# Nanobody changes against a Rhodobacterales HPt domain

The surface covered by the binder was a helical face of an HPt domain-containing protein from Rhodobacterales, with a nonpolar patch bordered by acidic side chains. Structures were modelled, and the effect of every change on binding was computed rather than measured.

Target: MEVPMLDRRQIERLRSDLGHAELKKIANLFAAEARETLATLSTERDPDHRDMHLHGLCGSARTLGLSSLAAACQRGESAAELGRRVEQSLAAFAALTRVR

Starting nanobody (VHH): EVQLVESGGGLVEAGGSLRLSCVASGLTEFIQSSAWFRQVPGQEREFVSHIRGDDGITYYADSVKGRFTISRDNAKNAMYLQMNELKPDDTAVYYCAASRLALSSPSRARFYAFWGQGTQVTVSS

Computed backbone of the complex, before any changes:
């Protein structure tokens, strides 16, 4: 499956409508929540709680245009695999949105 | 910049009902999560309920399941909390909150960027 790492149209829409400072705040919030969620997923045993966490992670990734990560969440990749994708996606996002 | 304003609080006898409203203004197009929290003085804010903006999926604290219903009206930029079978333990200041993220941990207050000023709900015995 060849989903791009970033949905550039979504990211540009966010940048245009919200501005750079707000976009950076949203990305930082996503990073903090995603890392906490993945730590929780590694120990969470209740299937309904796991689904809630994964569903939210997918939605947040989609909001930020992290299309590869959103797809991986939807496929149900492991917490370890999702953790790697979160870090890769955030690095790519930061590089794309850096003001020069 | 999103502003949230709650209304609908008041005094009600145990077993009664109230409906809280939260109206959003500003750049509301990109709000993806809305929630209610409540707080008793001297205690941390407690999660009550959450609704996602894109698909309407809801989540409730165990203490309110079956009694409270969260809903939204996107045309009015409004969110509601219908509270039935109220108990004295439901007495608190109720806050609406919002995030531009769908949130994977909707019960965690620190991930909500926008907050209202709160509305008091008092349930007498």
């Amino acid at each position: 499956m060849e989903v791009p790492m970033l949905d550039r149209r979504q990211i540009e829409r966010l940048r245009s409508d919200l501005g750079h400072a707000e976009l950076k705040k949203i990305a930082n919030l996503f990073a903090a929540e995603a890392r906490e969620t993945l730590a929780t997923l590694s120990t969470e045993r209740d299937p309904d709680h796991r689904d809630m966490h994964l569903h939210g992670l997918c939605g947040s990734a989609r909001t930020l245009g992290l299309s590869s990560l959103a797809a991986a969440c939807q496929r149900g990749e492991s917490a370890a695999e999702l953790g790697r994708r979160v870090e890769q996606s955030l690095a790519a996002f930061a590089a794309l949105t850096r003001v020069r | 910049e999103v502003q949230l304003v709650e209304s609908g609080g008041g005094l009600v006898e145990a077993g009664g009902s109230l409906r809280l409203s939260c109206v959003a203004s500003g750049l509301t197009e990109f709000i993806q999560s809305s929630a209610w929290f409540r707080q008793v003085p001297g205690q941390e804010r407690e999660f009550v309920s959450h609704i996602r903006g894109d698909d309407g999926i809801t989540y409730y604290a165990d203490s309110v399941k079956g009694r409270f219903t969260i809903s939204r009206d996107n045309a009015k930029n409004a969110m509601y909390l219908q509270m039935n079978e109220l108990k004295p333990d439901d007495t608190a200041v109720y806050y609406c909150a919002a995030s531009r993220l769908a949130l994977s941990s909707p019960s965690r207050a620190r991930f909500y960027a926008f907050w209202g000023q709160g509305t008091q709900v008092t349930v007498s015995s």

Numbering runs sequentially along each chain, not by an antibody scheme. Residues belong to the binder unless marked as the target's. Each trial altered the incumbent, the best design up to that point.

## Trial 1: F30→Y/S99→N

F30 in CDR1 lay against target L14, D17 and L18, while S99 in CDR3 grazed target L29. Predicted verdict: neutral. Y30 kept the packing and hydrogen-bonded to target D17, and N99 remained peripheral. Backbone hydrogen bonds from A102 and L103 to target S60 disappeared, perhaps offsetting the new bond. The starting design stayed.

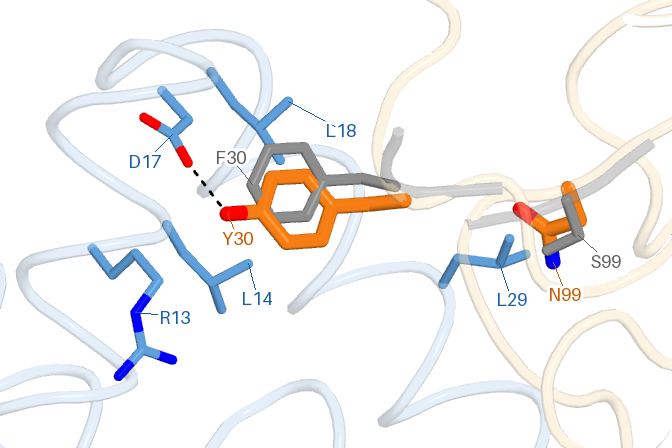
F30→Y/S99→N near target L14, D17, L18 and L29, with old side chains gray, new ones orange and target residues blue. Throughout, dashed lines are the polar contacts of just the one model drawn; the description keeps to bonds found in a majority of the models.

## Trial 2: F30→Y/Q32→Y/Y59→H

F30 covered target L14, D17 and L18, Q32 in CDR1 brushed target T63, and Y59 in CDR2 rested on target M52. This binder was a stronger predicted hit and became the incumbent. Y30 again bonded to target D17, Y32 packed against target T63, and H59 stayed on target M52. R52 gained a hydrogen bond to target H55. The added contacts plausibly helped, but no single change could be credited.

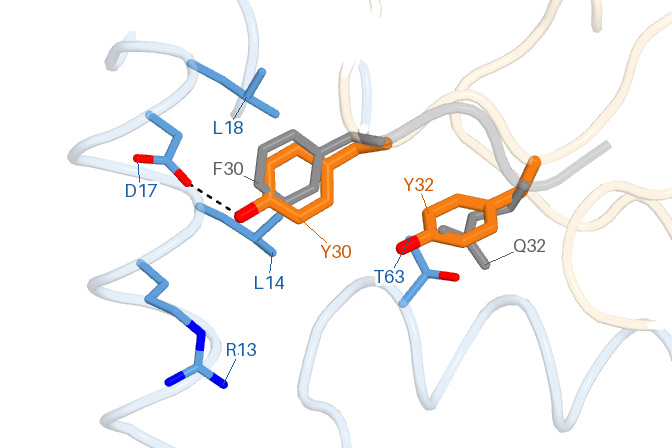
F30→Y/Q32→Y beside target L14, D17, L18 and T63.

## Trial 3: L27→I/S99→A

L27 in CDR1 leaned on target L18, and S99 skimmed target L29. The modelled association was on par with the incumbent, which was retained. I27 scarcely reached target L18, A99 had no lasting contact, and R52 lost its bond to target H55. These contacts apparently contributed little.

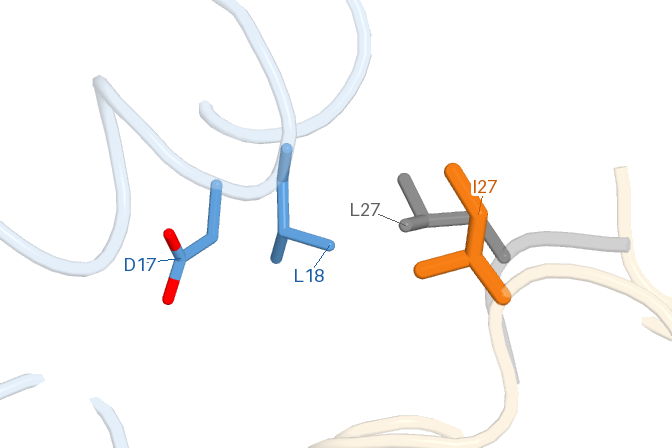
L27→I beside target D17 and L18.

## Trial 4: I57→T/R100→L

I57 in CDR2 grazed target H55. R100 in CDR3 lay along target L18, E22 and I26, forming a salt bridge with that glutamate. The computed verdict was a loss, and both changes were dropped. T57 lost contact, while L100 kept only the nonpolar partners. Removing the charge pair may have mattered, although neighboring packing also rearranged.

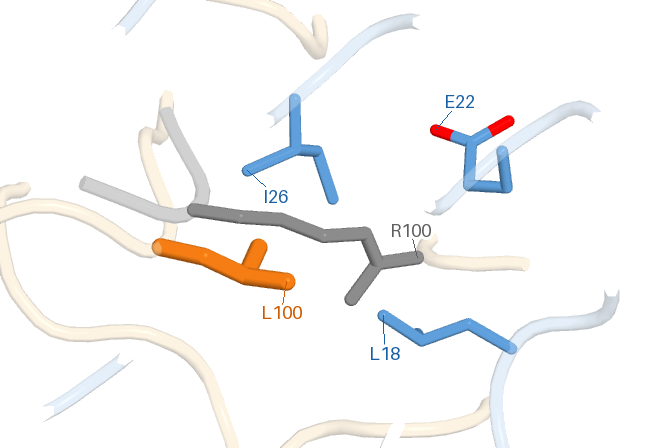
R100→L near target L18, E22 and I26.

## Trial 5: R52→P/F111→I

R52 in CDR2 packed and hydrogen-bonded with target H55, and F111 in CDR3 spanned target L29, A32, E33 and E36. The binder was predicted to be a much weaker hit and was set aside. P52 made no steady contact, I111 reached only target L29 and E33, and S104 lost its bonds to target E33. Proline may have distorted CDR2, or the smaller isoleucine may have left CDR3 poorly supported.

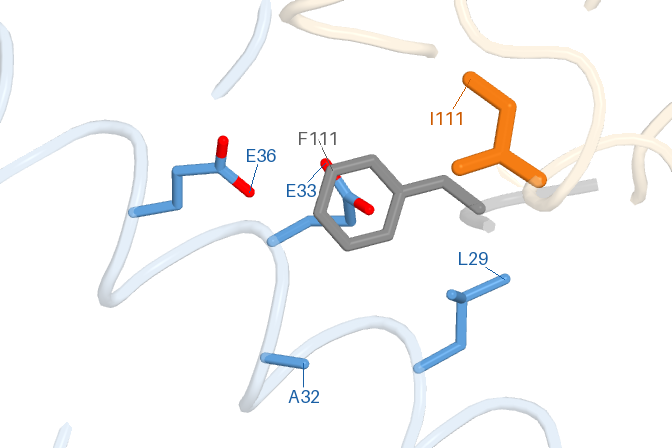
F111→I near target L29, A32, E33 and E36.

## Trial 6: L103→F/S104→R/R108→W

In CDR3, L103 rested on target E33, and R108 formed a salt bridge with target E36. S104 hydrogen-bonded to target E33 and T37 while nestling against target H53 and G56. Predicted association was strongly disfavored, so the incumbent stood. No reliable pose emerged to explain why, though arginine was probably too large for the serine's niche.

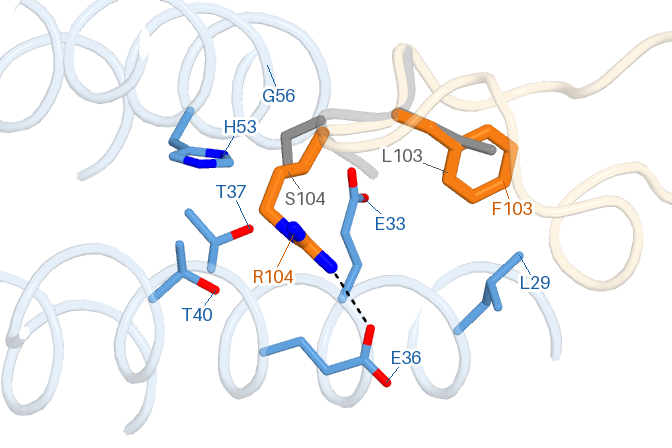
L103→F/S104→R near target E33, T37, H53 and G56.

## Trial 7: Y32→G/R52→I

Y32 touched target T63, and R52 packed and bonded with target H55. The pair was computed to be neutral and was not adopted. G32 lost contact, and I52 retained packing without the hydrogen bond. D55 moved against target H55 and L101 against target T63, possibly compensating. Neither original side chain seemed indispensable.

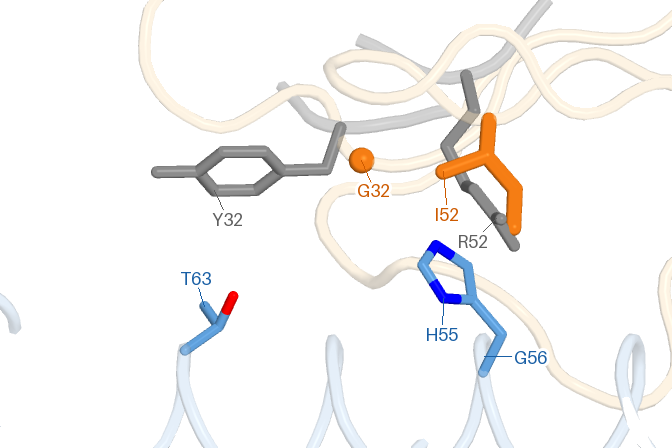
Y32→G/R52→I near target H55, G56 and T63.

## Trial 8: L103→Q/S104→T

L103 lay on target E33, and S104 bonded to target E33 and T37. The result was a far weaker predicted hit, and it was discarded. Both new residues made only glancing contacts, and the serine's hydrogen bonds were gone. Threonine kept a hydroxyl, but its extra methyl may have crowded the space near target G56. Losing the leucine could also have contributed.

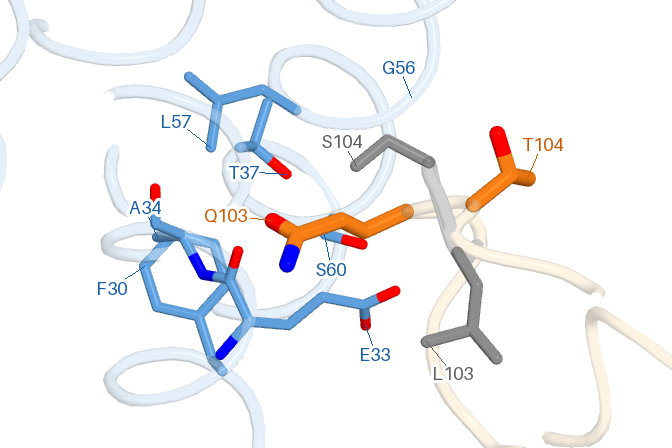
L103→Q/S104→T near target E33, T37, G56 and S60.

## Trial 9: R52→Y/S105→P/F111→Y

R52 bonded to target H55, the backbone of S105 in CDR3 bonded to target E33, and F111 covered target L29, A32, E33 and E36. Modelled association was disfavored relative to the incumbent, which remained. Y52 still packed on target H55, and Y111 added hydrogen bonds to target E36 and the backbone of target A32. However, P105 shifted to target H53, and S104 lost its side-chain bonds to target E33 and T37. Proline has no backbone NH to donate, which may have unsettled this network.

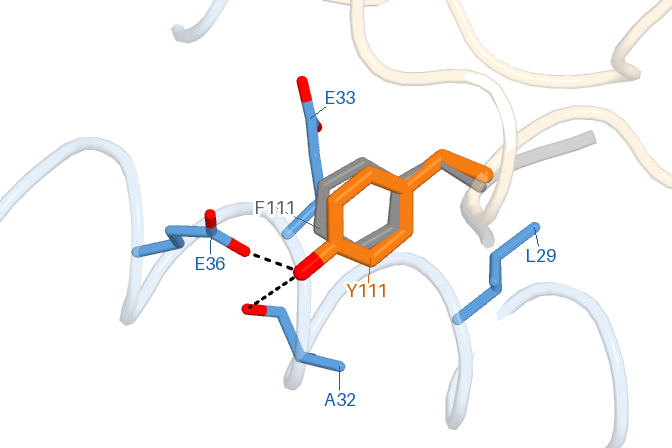
F111→Y near target L29, A32, E33 and E36.

## Trial 10: S99→N/F111→K

S99 lightly touched target L29, while F111 held its ring against target L29, A32 and the acidic E33 and E36. Predicted verdict: a gain, and both changes were carried forward. K111 formed salt bridges with both glutamates, and N99 remained marginal. The pose shifted, bringing Y32 onto target G59 and R52 onto target M52. Charge complementarity was the likeliest reason, though the lysine was never tested alone.

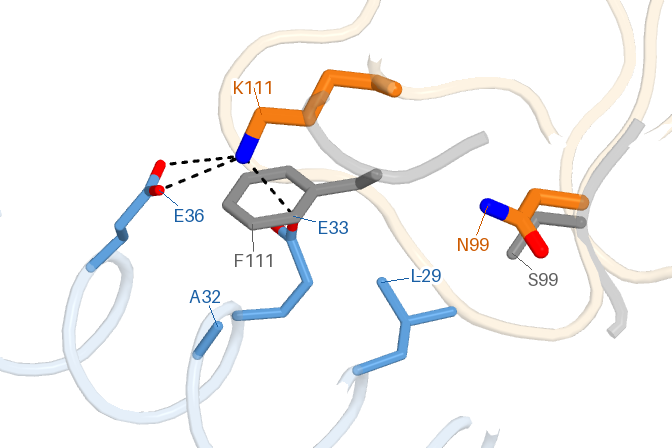
S99→N/F111→K near target L29, A32, E33 and E36.

## Trial 11: H59→L/R100→W

H59 now only brushed target M52, and R100 packed against target I26. This was a weaker predicted hit, and neither change was kept. L59 lost contact, while W100 covered target L18 as well as I26. The contacts did not explain the loss, though it again accompanied removal of a positive charge near the target's acidic residues.

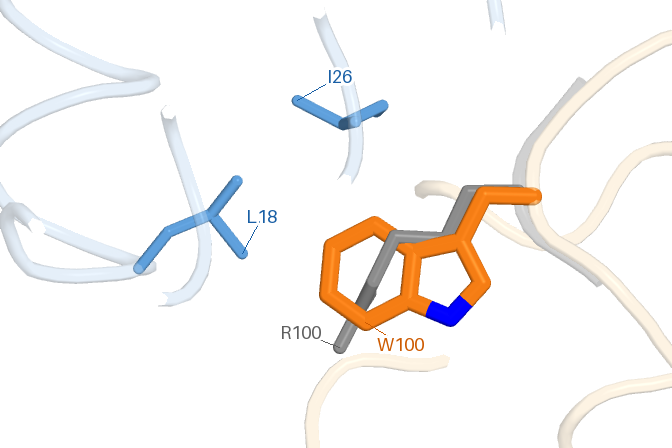
R100→W beside target L18 and I26.

## Trial 12: Y30→Q/L101→G/S105→R

Y30 lay against target L14 and bonded to target D17, and S105 grazed target E36. L101 in CDR3 sat among target I26, L29, F30, S60, T63 and L64. Computed association was heavily disfavored, leaving the incumbent in place. The model could not place this binder with confidence. Glycine would have emptied the largely nonpolar pocket, a plausible cause that could not be separated from the other changes.

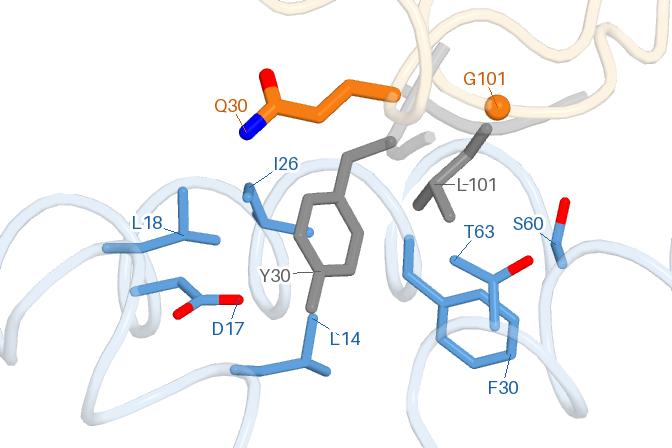
Y30→Q/L101→G near target L14, D17, I26, F30 and T63.

## Trial 13: E29→F/Y32→Q

E29 in CDR1 placed a negative charge close to target D17, and Y32 rested on target G59. The predicted verdict was a gain, making this the incumbent. F29 packed against target D17 and L18, the restored Q32 made no steady contact, and Y30 extended to target T63. Exchanging charge repulsion for aromatic packing probably helped, although the two changes were not separated.

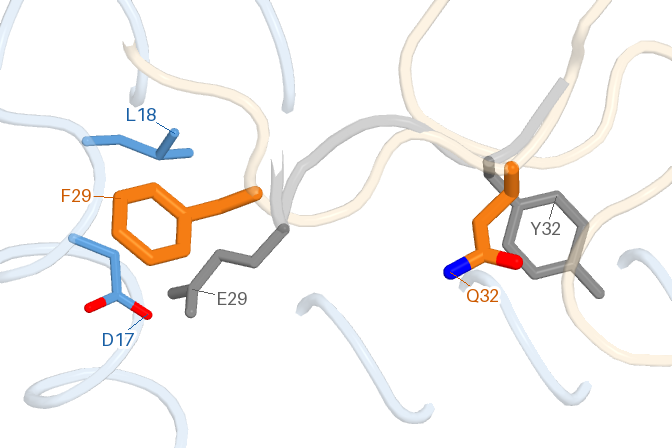
E29→F/Y32→Q near target D17 and L18, with the old binder superimposed on the new pose.

## Trial 14: F29→L/L101→A

F29 covered target D17 and L18, and L101 filled the pocket around target I26, F30 and L64. The binder was expected to be a much weaker hit and was not retained. Its L29 touched only target D17, while A101 merely skimmed target L29 and E33. As with glycine, the short side chain at 101 probably left a cavity, here compounded by reduced CDR1 packing.

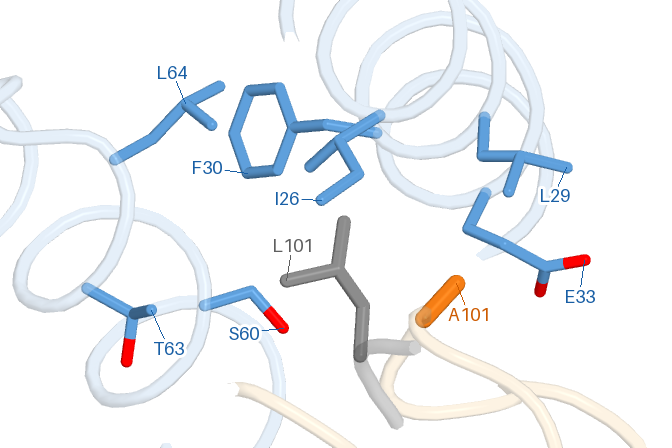
L101→A among target I26, L29, F30, T63 and L64.

## Trial 15: Y30→P/R100→N

Y30 contacted target L14, L18 and T63 and bonded to target D17. R100 lay on target I26 and once more paired with target E22. Predicted association fell far below the incumbent's, and the changes were dropped. P30 hardly reached target T63, while N100 moved onto that residue and L101 left it. New bonds from T28 to target D17 apparently could not replace the lost ring and salt bridge.

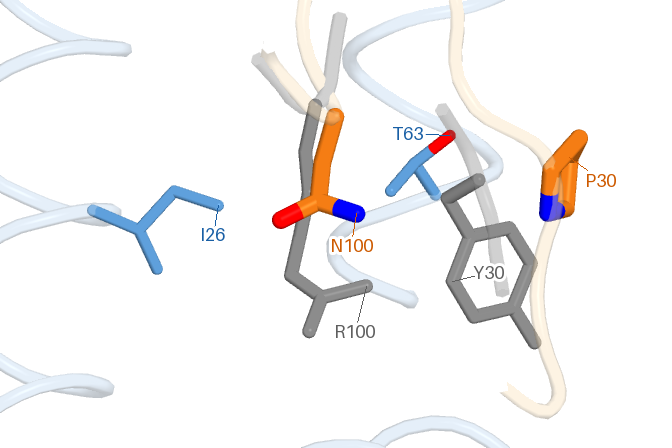
Y30→P/R100→N near target I26 and T63, with the old binder overlaid on the new pose.

## Trial 16: L103→P/F114→E

L103 leaned on target E33, whereas F114 in CDR3 had no steady target contact. Computed verdict: a large loss, so the incumbent stayed. No dependable pose was obtained. Proline may have bent the binding loop, or glutamate may have disturbed the loop's internal packing.

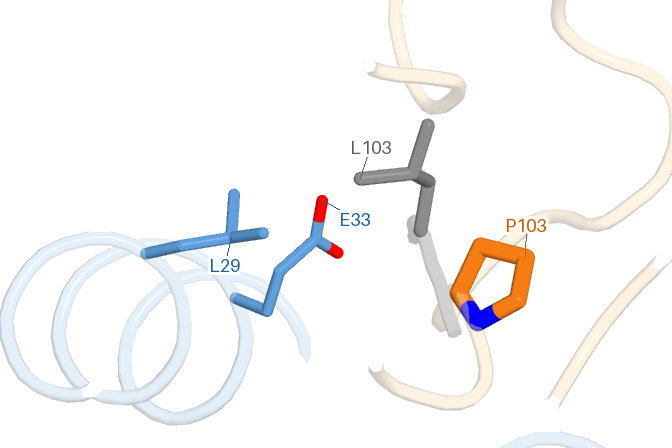
L103→P beside target L29 and E33.

## The final design and what the target favored

The best design came from trial 13 and carried E29→F/F30→Y/Y59→H/S99→N/F111→K relative to the start. It was predicted to bind far better than the starting nanobody, with a confidently modelled interface.

Final sequence: EVQLVESGGGLVEAGGSLRLSCVASGLTFYIQSSAWFRQVPGQEREFVSHIRGDDGITHYADSVKGRFTISRDNAKNAMYLQMNELKPDDTAVYYCAANRLALSSPSRARKYAFWGQGTQVTVSS

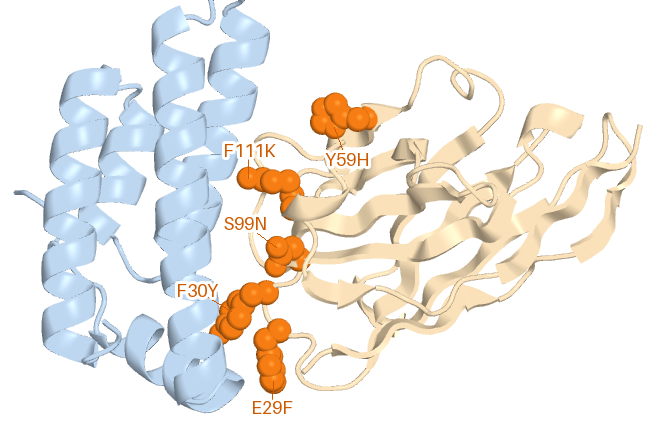
The whole final complex, with the target pale blue, the binder pale orange and side chains that differ from the start as orange spheres.

Since changes were always tested in groups, the preferences at individual positions were inferences. The predictions favored a leucine at 101 to fill the pocket around target I26, L29, F30 and L64, together with leucine at 103 and a small hydrogen-bonding serine at 104 beside target E33. They favored positive charge facing the acidic border, with R100 at target E22 and K111 at target E33 and E36. In CDR1 they favored aromatic rings at 29 and 30 over target L14, D17 and L18, with Y30 donating a hydrogen bond to the aspartate.

Positions 27, 32 and 99 appeared more forgiving. The predictions argued against leaving an acid beside target D17, shrinking 101, enlarging 104, removing the charge at 100, or placing proline at 30, 52, 103 or 105.